Researcher: What is the target, and what are we starting from? Here is the target chain: MGDISINTVSGDIKAVNLTDKVLIHTISGDIVSDRLKGNIKLDTVSGAIEDQNSEGEISYKSVSGKLNANSRATKVSIEQVSGDVKVTLQKVDKLQVRSVSGDIVLSLSALESVANLESVSGDIKLELPLLINARFSLNGGPGGKIYNRYSDDKPTKEKYSPTSYLKFQTGSPTSDIKINTISGDIELTKRI
And the starting binder, a 63-residue minibinder: MSREELERIGEEFYRMAKGKGYKKSLEILFAIIDKMREEEPEYAEELGEILKRKLYELIKENN

Predicted complex (target, then binder):
Amino acid sequence: MGDISINTVSGDIKAVNLTDKVLIHTISGDIVSDRLKGNIKLDTVSGAIEDQNSEGEISYKSVSGKLNANSRATKVSIEQVSGDVKVTLQKVDKLQVRSVSGDIVLSLSALESVANLESVSGDIKLELPLLINARFSLNGGPGGKIYNRYSDDKPTKEKYSPTSYLKFQTGSPTSDIKINTISGDIELTKRI
Amino acid sequence: MSREELERIGEEFYRMAKGKGYKKSLEILFAIIDKMREEEPEYAEELGEILKRKLYELIKENN
């Protein structure tokens, strides 16, 4: 099966068991997807995205719609302007998340290379497995607070800057976790 | 920075993004946010709201 491209303005889309290259774009219609596999792009402006059991490489883009997903994709990109994001991942190779004001909750069970999460004013909560091999670099910017409920490491304020930082490592670190906000809060916690 | 200066940046975004499509518009929006985060981070939140408004204007005009 070749490439699949679906564009709609207001119609809801249900996509199931599609493979290879899948592009779904809507303005206000909801996207509900299950068992997509391959190179997947799900875009909306104001519609919600509900994705389950996807695999491979996935990109989610939205302006104000909610994003809710449970994915086995190993390469994940999320761009969300102001809608809330709740995404549960498994073994991830690369994760990139960018937001302006929507709140982000991300959960993963393993990280191979890199997770980079950025927000302006939306809060970021990252849920991590009990054992992870990572270097952490968190920056709350001038207005964001850092809540580390994952380890005993505590954020510090730089002597000549209003920003709060948290840098530490776990295990034998083979991956990087970077989280940056300007005024949004950052929370690290355990995935249960 | 003044509100007027931030609005001018919003107008520049609109001009650059008009006719470029949704994907390119988001790329431009986040590039402007990145520059503001680097140069004047205390204004990035207000600029973000202005850019969101301009993005909605672009979307509305294309429908």
């Amino acid at each position: 099966m070749g490439d699949i491209s679906i564009n709609t303005v207001s119609g809801d889309i249900k996509a199931v068991n599609l493979t290879d290259k899948v592009l779904i774009h809507t303005i206000s219609g909801d996207i509900v997807s299950d068992r997509l596999k391959g190179n997947i792009k799900l875009d909306t402006v104001s519609g919600a995205i509900e994705d389950q059991n996807s695999e491979g490489e996935i990109s989610y883009k939205s302006v104000s719609g909610k994003l809710n997903a449970n994915s086995r994709a190993t390469k994940v990109s999320i761009e969300q302007v102001s809608g809330d994001v709740k995404v549960t991942l498994q073994k991830v190779d690369k994760l990139q998340v960018r937001s302006v004001s929507g709140d982000i909750v991300l959960s993963l069970s393993a990280l191979e290379s890199v997770a980079n999460l950025e927000s302006v004013s939306g809060d970021i909560k990252l849920e991590l497995p009990l054992l992870i091999n990572a270097r952490f670099s968190l920056n709350g910017g001038p207005g964001g607070k850092i809540y580390n409920r994952y380890s005993d490491d505590k954020p510090t304020k730089e002597k000549y800057s209003p920003t709060s930082y948290l840098k530490f490592q776990t295990g034998s670190p083979t991956s990087d976790i970077k989280i940056n906000t300007i005024s949004g809060d950052i929370e690290l916690t355990k995935r249960i | 920075m003044s509100r007027e200066e931030l609005e001018r940046i919003g107008e520049e975004f609109y001009r650059m993004a008009k006719g470029k499509g949704y994907k390119k518009s988001l790329e431009i929006l986040f590039a402007i946010i990145d520059k503001m985060r680097e140069e004047e981070p205390e204004y990035a939140e207000e600029l973000g709201e202005i850019l969101k408004r301009k993005l909605y204007e672009l979307i509305k005009e294309n429908n």

Modeller: The target is a DUF4097 domain-containing protein from Shewanella benthica; the sequence may be only one domain of it. The structures discussed here are models, and each verdict on binding is likewise calculated, not measured at the bench.

Researcher: What does the binding site look like?

Modeller: It is a run of strands and loops rich in serine and threonine, dotted with valines (Val45, Val63, Val81, Val100, Val120) and charged residues (Lys61, Glu79, Arg98, Glu118). Pro142 and Ile182 lie in loops at the site. The binder uses helices 2 and 3. On helix 2, Tyr22 lies against target His25, Phe30 covers Glu79, Arg98 and Val100, Asp34 forms a salt bridge with Arg98, and Arg37 hydrogen-bonds to the backbone of Ser119. On helix 3, Glu45 and Lys52 hydrogen-bond to Ser183 and Ser101, while Leu55, Tyr56 and Ile59 rest on Val63 or Val45.

Researcher: Take Glu42→Leu on helix 3 first. What does the old residue do?

Modeller: Glu42 has no steady contact with the target. The design is neither a better nor a poorer predicted binder, so the parent sequence stays as it was. Leu42 does reach target Pro142, a sensible nonpolar pairing, but the added contact brings no predicted gain by itself.

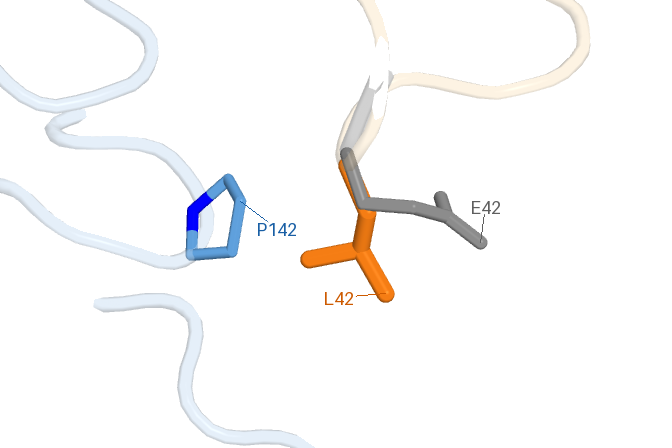
Glu42→Leu on the binder, with the old side chain in gray, the new one in orange and target Pro142 in blue. Only one of the repeated predictions is pictured each time, with dashes for its possible hydrogen bonds; only those that persist from model to model count as bonds in the text.

Researcher: Now combine Glu42→Leu with two more helix 3 substitutions, Ala44→Leu and Gly48→Ala.

Modeller: In the parent sequence Ala44 only grazes target Val120 and Ile182, and Gly48 makes slight contact with Val100. With all three substitutions, the design is a better predicted binder and becomes the parent sequence. Leu42 again meets Pro142, Leu44 rests firmly on Val120 and Ile182, and Ala48 touches Val120. A few helix 2 contacts are lost: Tyr22 with Val63, Phe30 with Ser99, Arg37 with Ile182. The likely reason is the extra nonpolar surface. Since Glu42→Leu alone changes little, the other two probably matter, but their shares cannot be separated.

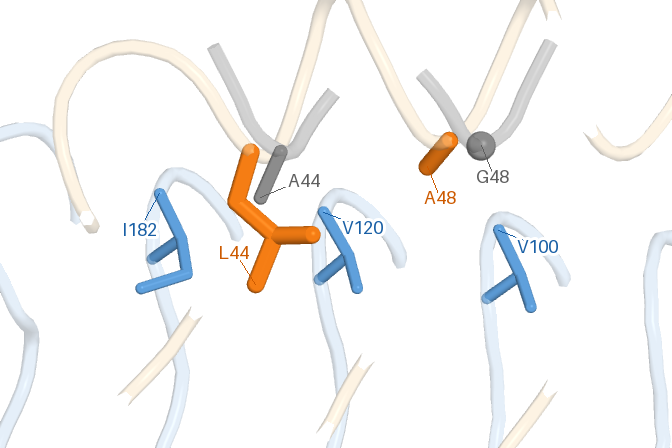
Ala44→Leu and Gly48→Ala, with target Val100, Val120 and Ile182.

Researcher: What about Phe30→Trp on helix 2?

Modeller: Phe30 lies over target Glu79, Arg98 and Val100, and its backbone hydrogen-bonds to Arg98. The predicted binding is essentially unchanged, and the parent sequence keeps Phe30. Trp30 holds the same three neighbours, adds Ser99 and hydrogen-bonds to Glu79. Elsewhere, Arg37 regains Ile182 while Tyr22 loses Thr44. Tryptophan is also a large aromatic, which may be why it is tolerated.

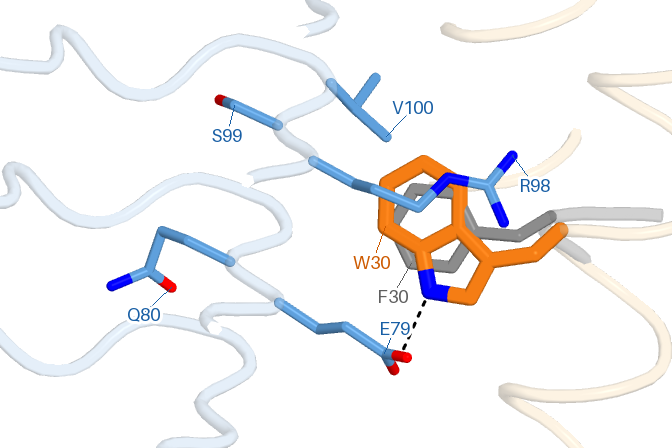
Phe30→Trp, with target Glu79, Gln80, Arg98, Ser99 and Val100.

Researcher: Arg37→Lys, also on helix 2, keeps the positive charge. Is the charge enough?

Modeller: Arg37 hydrogen-bonds to the backbone of target Ser119. The substitution is predicted to destabilize the complex severely, so Arg37 stays in the parent sequence. The model finds no trustworthy placement for the binder, so there are no new contacts to read. Because both residues are positive, charge alone probably does not account for arginine's role; its larger hydrogen-bonding group may matter.

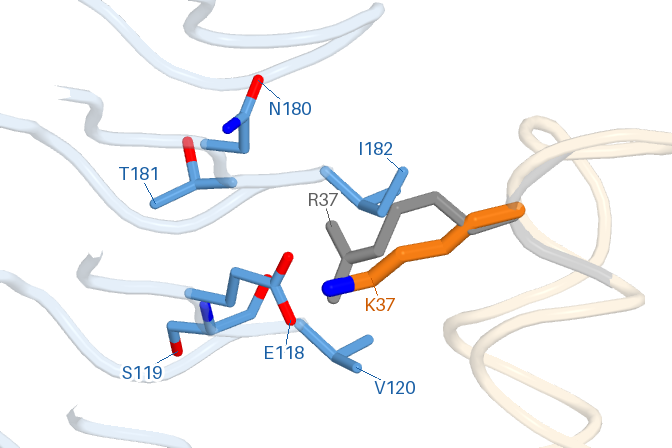
Arg37→Lys, laid onto the parent design's pose, with target Glu118, Ser119, Val120, Asn180, Thr181 and Ile182.

Researcher: Next is a pair, Phe13→Tyr on helix 1 and Ser25→Thr on helix 2.

Modeller: Neither old residue has a steady contact with the target. Together they give a better predicted binder, and both enter the parent sequence. Tyr13 and Thr25 don't touch the target steadily either. Leu26 gains target Lys61 and Tyr22 loses Thr44, but these small shifts do not explain the result, and the two substitutions cannot be told apart.

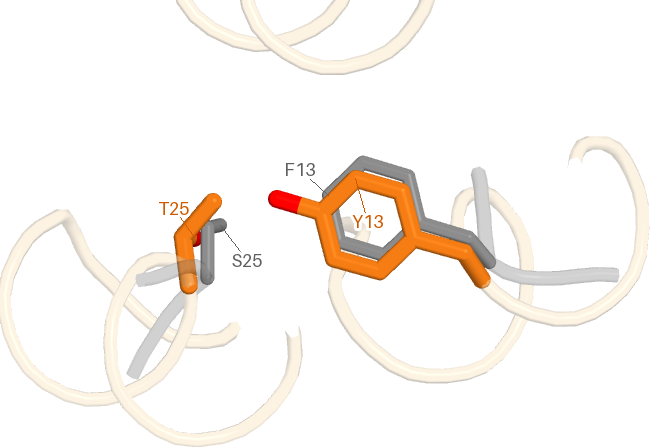
Phe13→Tyr and Ser25→Thr, with no target residue close enough to be drawn.

Researcher: On helix 3, how does Glu45→Ile fare?

Modeller: Glu45 rests against target Val120 and hydrogen-bonds to Ser183. The design is a poorer predicted binder, and Glu45 is retained. Ile45 meets Pro142 instead, and the whole pose shifts: Tyr22 trades His25 for Lys61, Leu26 trades Lys61 for Glu79, Lys23 gains Glu79 and Phe30 loses it. One plausible cause is that isoleucine's nonpolar side chain cannot replace the hydrogen bond to Ser183.

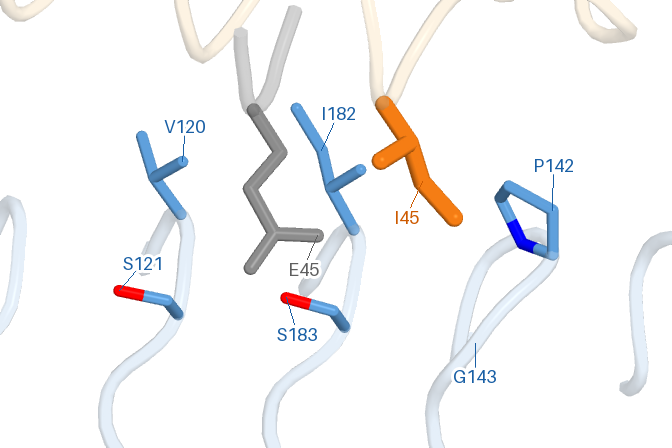
Glu45→Ile, with target Val120, Ser121, Pro142, Gly143, Ile182 and Ser183.

Researcher: And three helix 3 substitutions together: Glu45→Thr, Tyr56→Gln and Ile59→Tyr?

Modeller: Glu45 has the contacts just described. Tyr56 lies on target Val63 and hydrogen-bonds to Ser82, and Ile59 covers Val45 and Val63. The combination is a far poorer predicted binder, and the parent sequence stands. Thr45 keeps the hydrogen bond to Ser183 but loses Val120, Gln56 has no steady contact, and Tyr59 keeps only Val45. Lost nonpolar contact with Val63 may contribute, though no single substitution can be blamed.

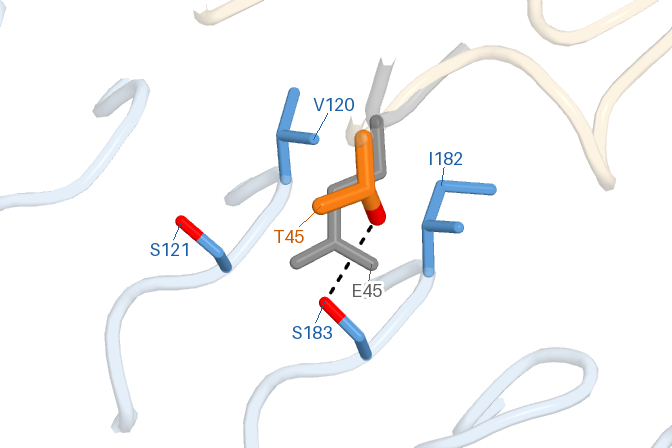
Glu45→Thr, with target Val120, Ser121, Ile182 and Ser183.

Researcher: Try Leu42→Glu, Leu44→Ala and Tyr56→Phe, all on helix 3. The first two restore starting residues.

Modeller: In the parent sequence Leu42 touches target Pro142, Leu44 covers Val120 and Ile182, and Tyr56 has Val63 and its hydrogen bond to Ser82. This trio is predicted to destabilize the complex, and none of it is kept. Glu42 hardly reaches Pro142, and Ala44 holds Ile182 but not Val120. Phe56 keeps Val63 and adds Ser64, without the hydrogen bond to Ser82. Arg37 picks up Ile182. The smaller nonpolar surface at 42 and 44 is a reasonable suspect, but the loss at Tyr56 is mixed in with it.

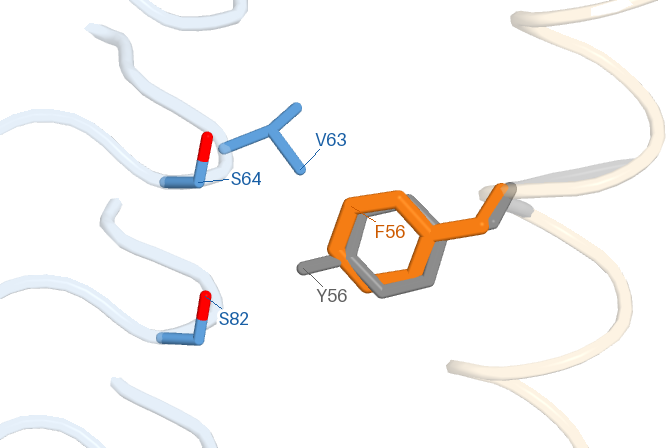
Tyr56→Phe, with target Val63, Ser64 and Ser82.

Researcher: Back to helix 2, with Leu26→Arg and Phe30→Val.

Modeller: Leu26 lies on target Lys61, and Phe30 on Glu79, Arg98 and Val100. The pair makes a much poorer predicted binder, leaving the parent sequence unchanged. No dependable pose emerges, so new contacts cannot be described. Arg26 would bring a second positive charge near Lys61, which may be unfavorable, but the effect of Val30 is not isolated.

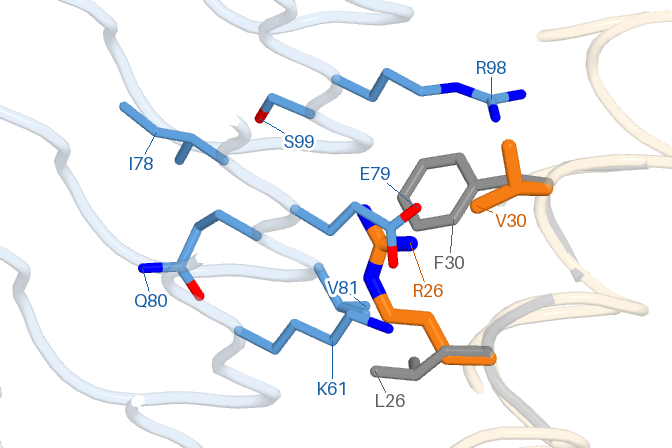
Leu26→Arg and Phe30→Val, laid onto the parent design's pose, with target Lys61, Ile78, Glu79, Gln80, Val81, Arg98 and Ser99.

Researcher: At the start of helix 2, what does Tyr22→Leu do?

Modeller: Tyr22 touches target His25 and Val45. The substitution is predicted to stabilize the complex, and Leu22 joins the parent sequence. Leu22 keeps His25 but gives up Val45. The contacts do not explain the gain; they show only that a smaller nonpolar residue is accepted here.

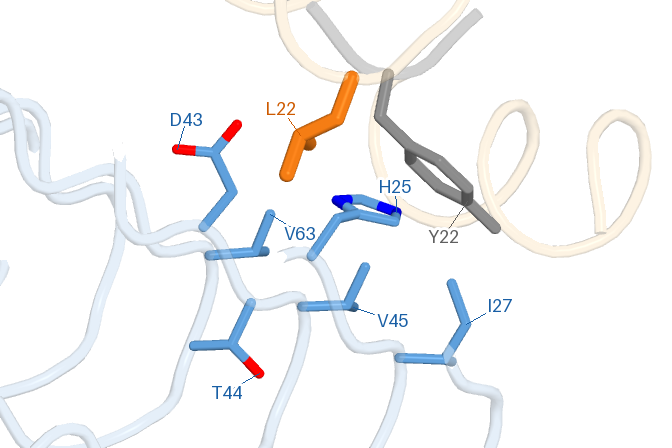
Tyr22→Leu, with target His25, Ile27, Asp43, Thr44, Val45 and Val63.

Researcher: Now Phe30→Glu on helix 2, with Pro41→Trp and Leu44→Phe on helix 3.

Modeller: Phe30 covers target Glu79, Arg98 and Val100, Pro41 just brushes Ile182, and Leu44 rests on Val120 and Ile182. As a predicted binder this design is far poorer, so all three old residues remain. The binder's placement is too uncertain to interpret. Replacing a nonpolar aromatic with a charged residue at 30 could be costly, but the two bulky changes on helix 3 might be as well.

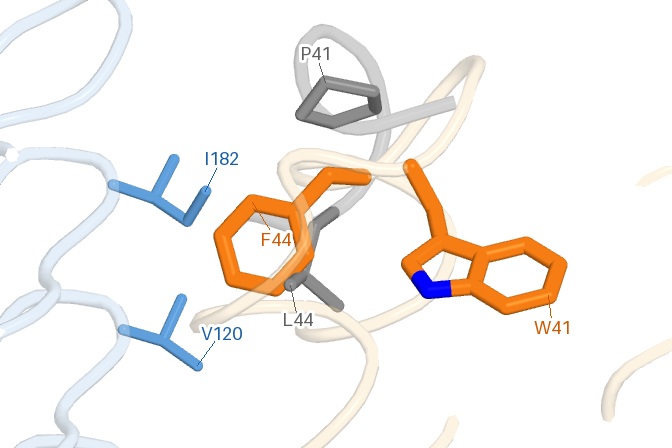
Pro41→Trp and Leu44→Phe, laid onto the parent design's pose, with target Val120 and Ile182.

Researcher: What if position 30 becomes positive instead, Phe30→Lys, alongside Leu55→Trp on helix 3?

Modeller: Phe30 has the contacts just listed, and Leu55 lies on target Val63 and Val81. The pair is predicted to destabilize the complex strongly, and the parent sequence is unchanged. Again the model gives no reliable pose. Lys30 would sit near Arg98, where like charges may repel, but Trp55 could share the blame.

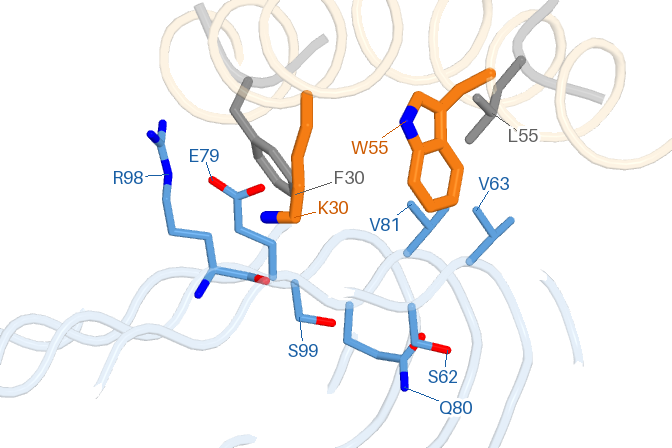
Phe30→Lys and Leu55→Trp, laid onto the parent design's pose, with target Ser62, Val63, Glu79, Gln80, Val81, Arg98 and Ser99.

Researcher: Consider Leu22→His on helix 2 with Ile59→Tyr on helix 3.

Modeller: Leu22 touches target His25, and Ile59 covers Val45 and Val63. The design is a far poorer predicted binder, and Leu22 and Ile59 stay. Yet His22 still meets His25, and Tyr59 still meets both valines. The listed contacts therefore do not explain the drop, nor show which substitution causes it.

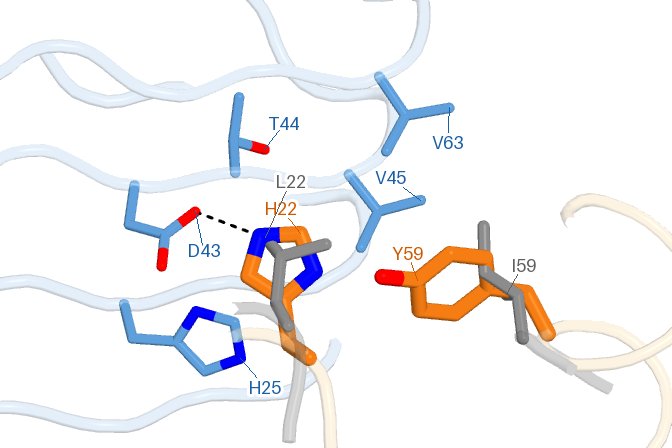
Leu22→His and Ile59→Tyr, with target His25, Asp43, Thr44, Val45 and Val63.

Researcher: Then Tyr13→Phe on helix 1, Arg37→Lys on helix 2 and Leu44→Ala on helix 3.

Modeller: Tyr13 has no steady target contact, Arg37 hydrogen-bonds to the backbone of target Ser119, and Leu44 covers Val120 and Ile182. Together the substitutions give a poorer predicted binder, so the parent sequence holds. Phe13 remains without steady contact, Lys37 touches Ile182 but lacks the hydrogen bond, and Ala44 loses Val120. Those two losses may both contribute; the trio does not separate them.

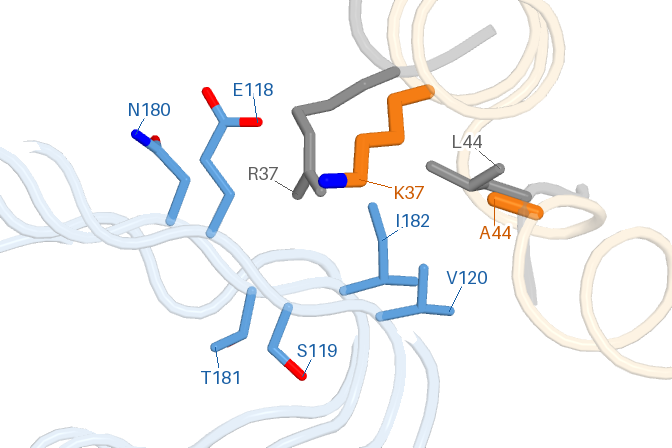
Arg37→Lys and Leu44→Ala, with target Glu118, Ser119, Val120, Asn180, Thr181 and Ile182.

Researcher: And Lys23→Gln and Phe30→Glu on helix 2, with Glu45→Tyr on helix 3?

Modeller: Lys23 makes only a marginal contact with target Lys61, Phe30 covers Glu79, Arg98 and Val100, and Glu45 hydrogen-bonds to Ser183. This design is predicted to bind far more poorly, and none of the substitutions is adopted. No pose is firm enough to yield new contacts. Losing the nonpolar aromatic at 30 is a likely contributor, but not an isolated one.

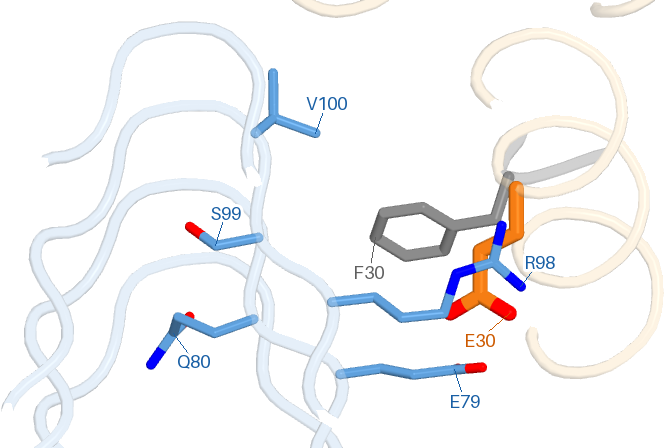
Phe30→Glu, laid onto the parent design's pose, with target Glu79, Gln80, Arg98, Ser99 and Val100.

Researcher: Which design stands as the best overall?

Modeller: The one carrying Tyr13, Leu22, Thr25, Leu42, Leu44 and Ala48. It is a far better predicted binder than the starting design, and its modelled interface is confident. The sequence is: MSREELERIGEEYYRMAKGKGLKKTLEILFAIIDKMREEEPLYLEELAEILKRKLYELIKENN

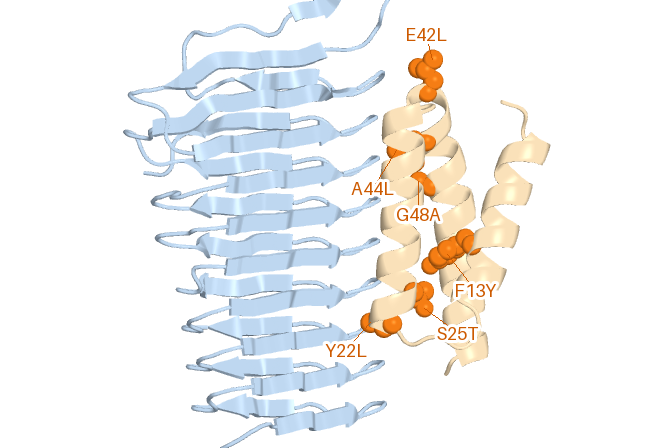
The whole final complex, with the target in pale blue, the binder in pale orange and the side chains that differ from the start as orange spheres.

Researcher: So what does this target want from a binder?

Modeller: On helix 2, the predictions favor a large aromatic at 30, over target Glu79, Arg98 and Val100: Phe and Trp score alike, while every design with Val, Glu or Lys there does far worse, always with other changes present. They favor Arg at 37 for the backbone of Ser119; Lys fails even as a lone substitution. Leu at 22 is preferred to Tyr beside His25. Nonpolar Leu26 suits its place on Lys61, and Arg there is a doubtful choice.

On helix 3, the predictions favor Leu at 44 against Val120 and Ile182, probably with Ala48 helping. Leu42 reaches Pro142 but adds little alone. Position 45 needs a polar partner for Ser183: Glu beats Ile directly, while Thr and Tyr appear only in poor combinations. Leu55, Tyr56 and Ile59 are best left to cover the valines, with Tyr56 also bonding to Ser82, though no substitution at these three is tested alone. Lys52, bonded to Ser101, and Asp34, paired with Arg98, are never varied, so their value is inferred from contacts only.

The main things to avoid are charge in place of the aromatic at 30, loss of the hydrogen bonds to Ser119 and Ser183, and shrinking the nonpolar patch facing Val120. Tyr13 and Thr25 are a reminder that residues away from the interface can also shift the prediction, for reasons the contacts do not reveal.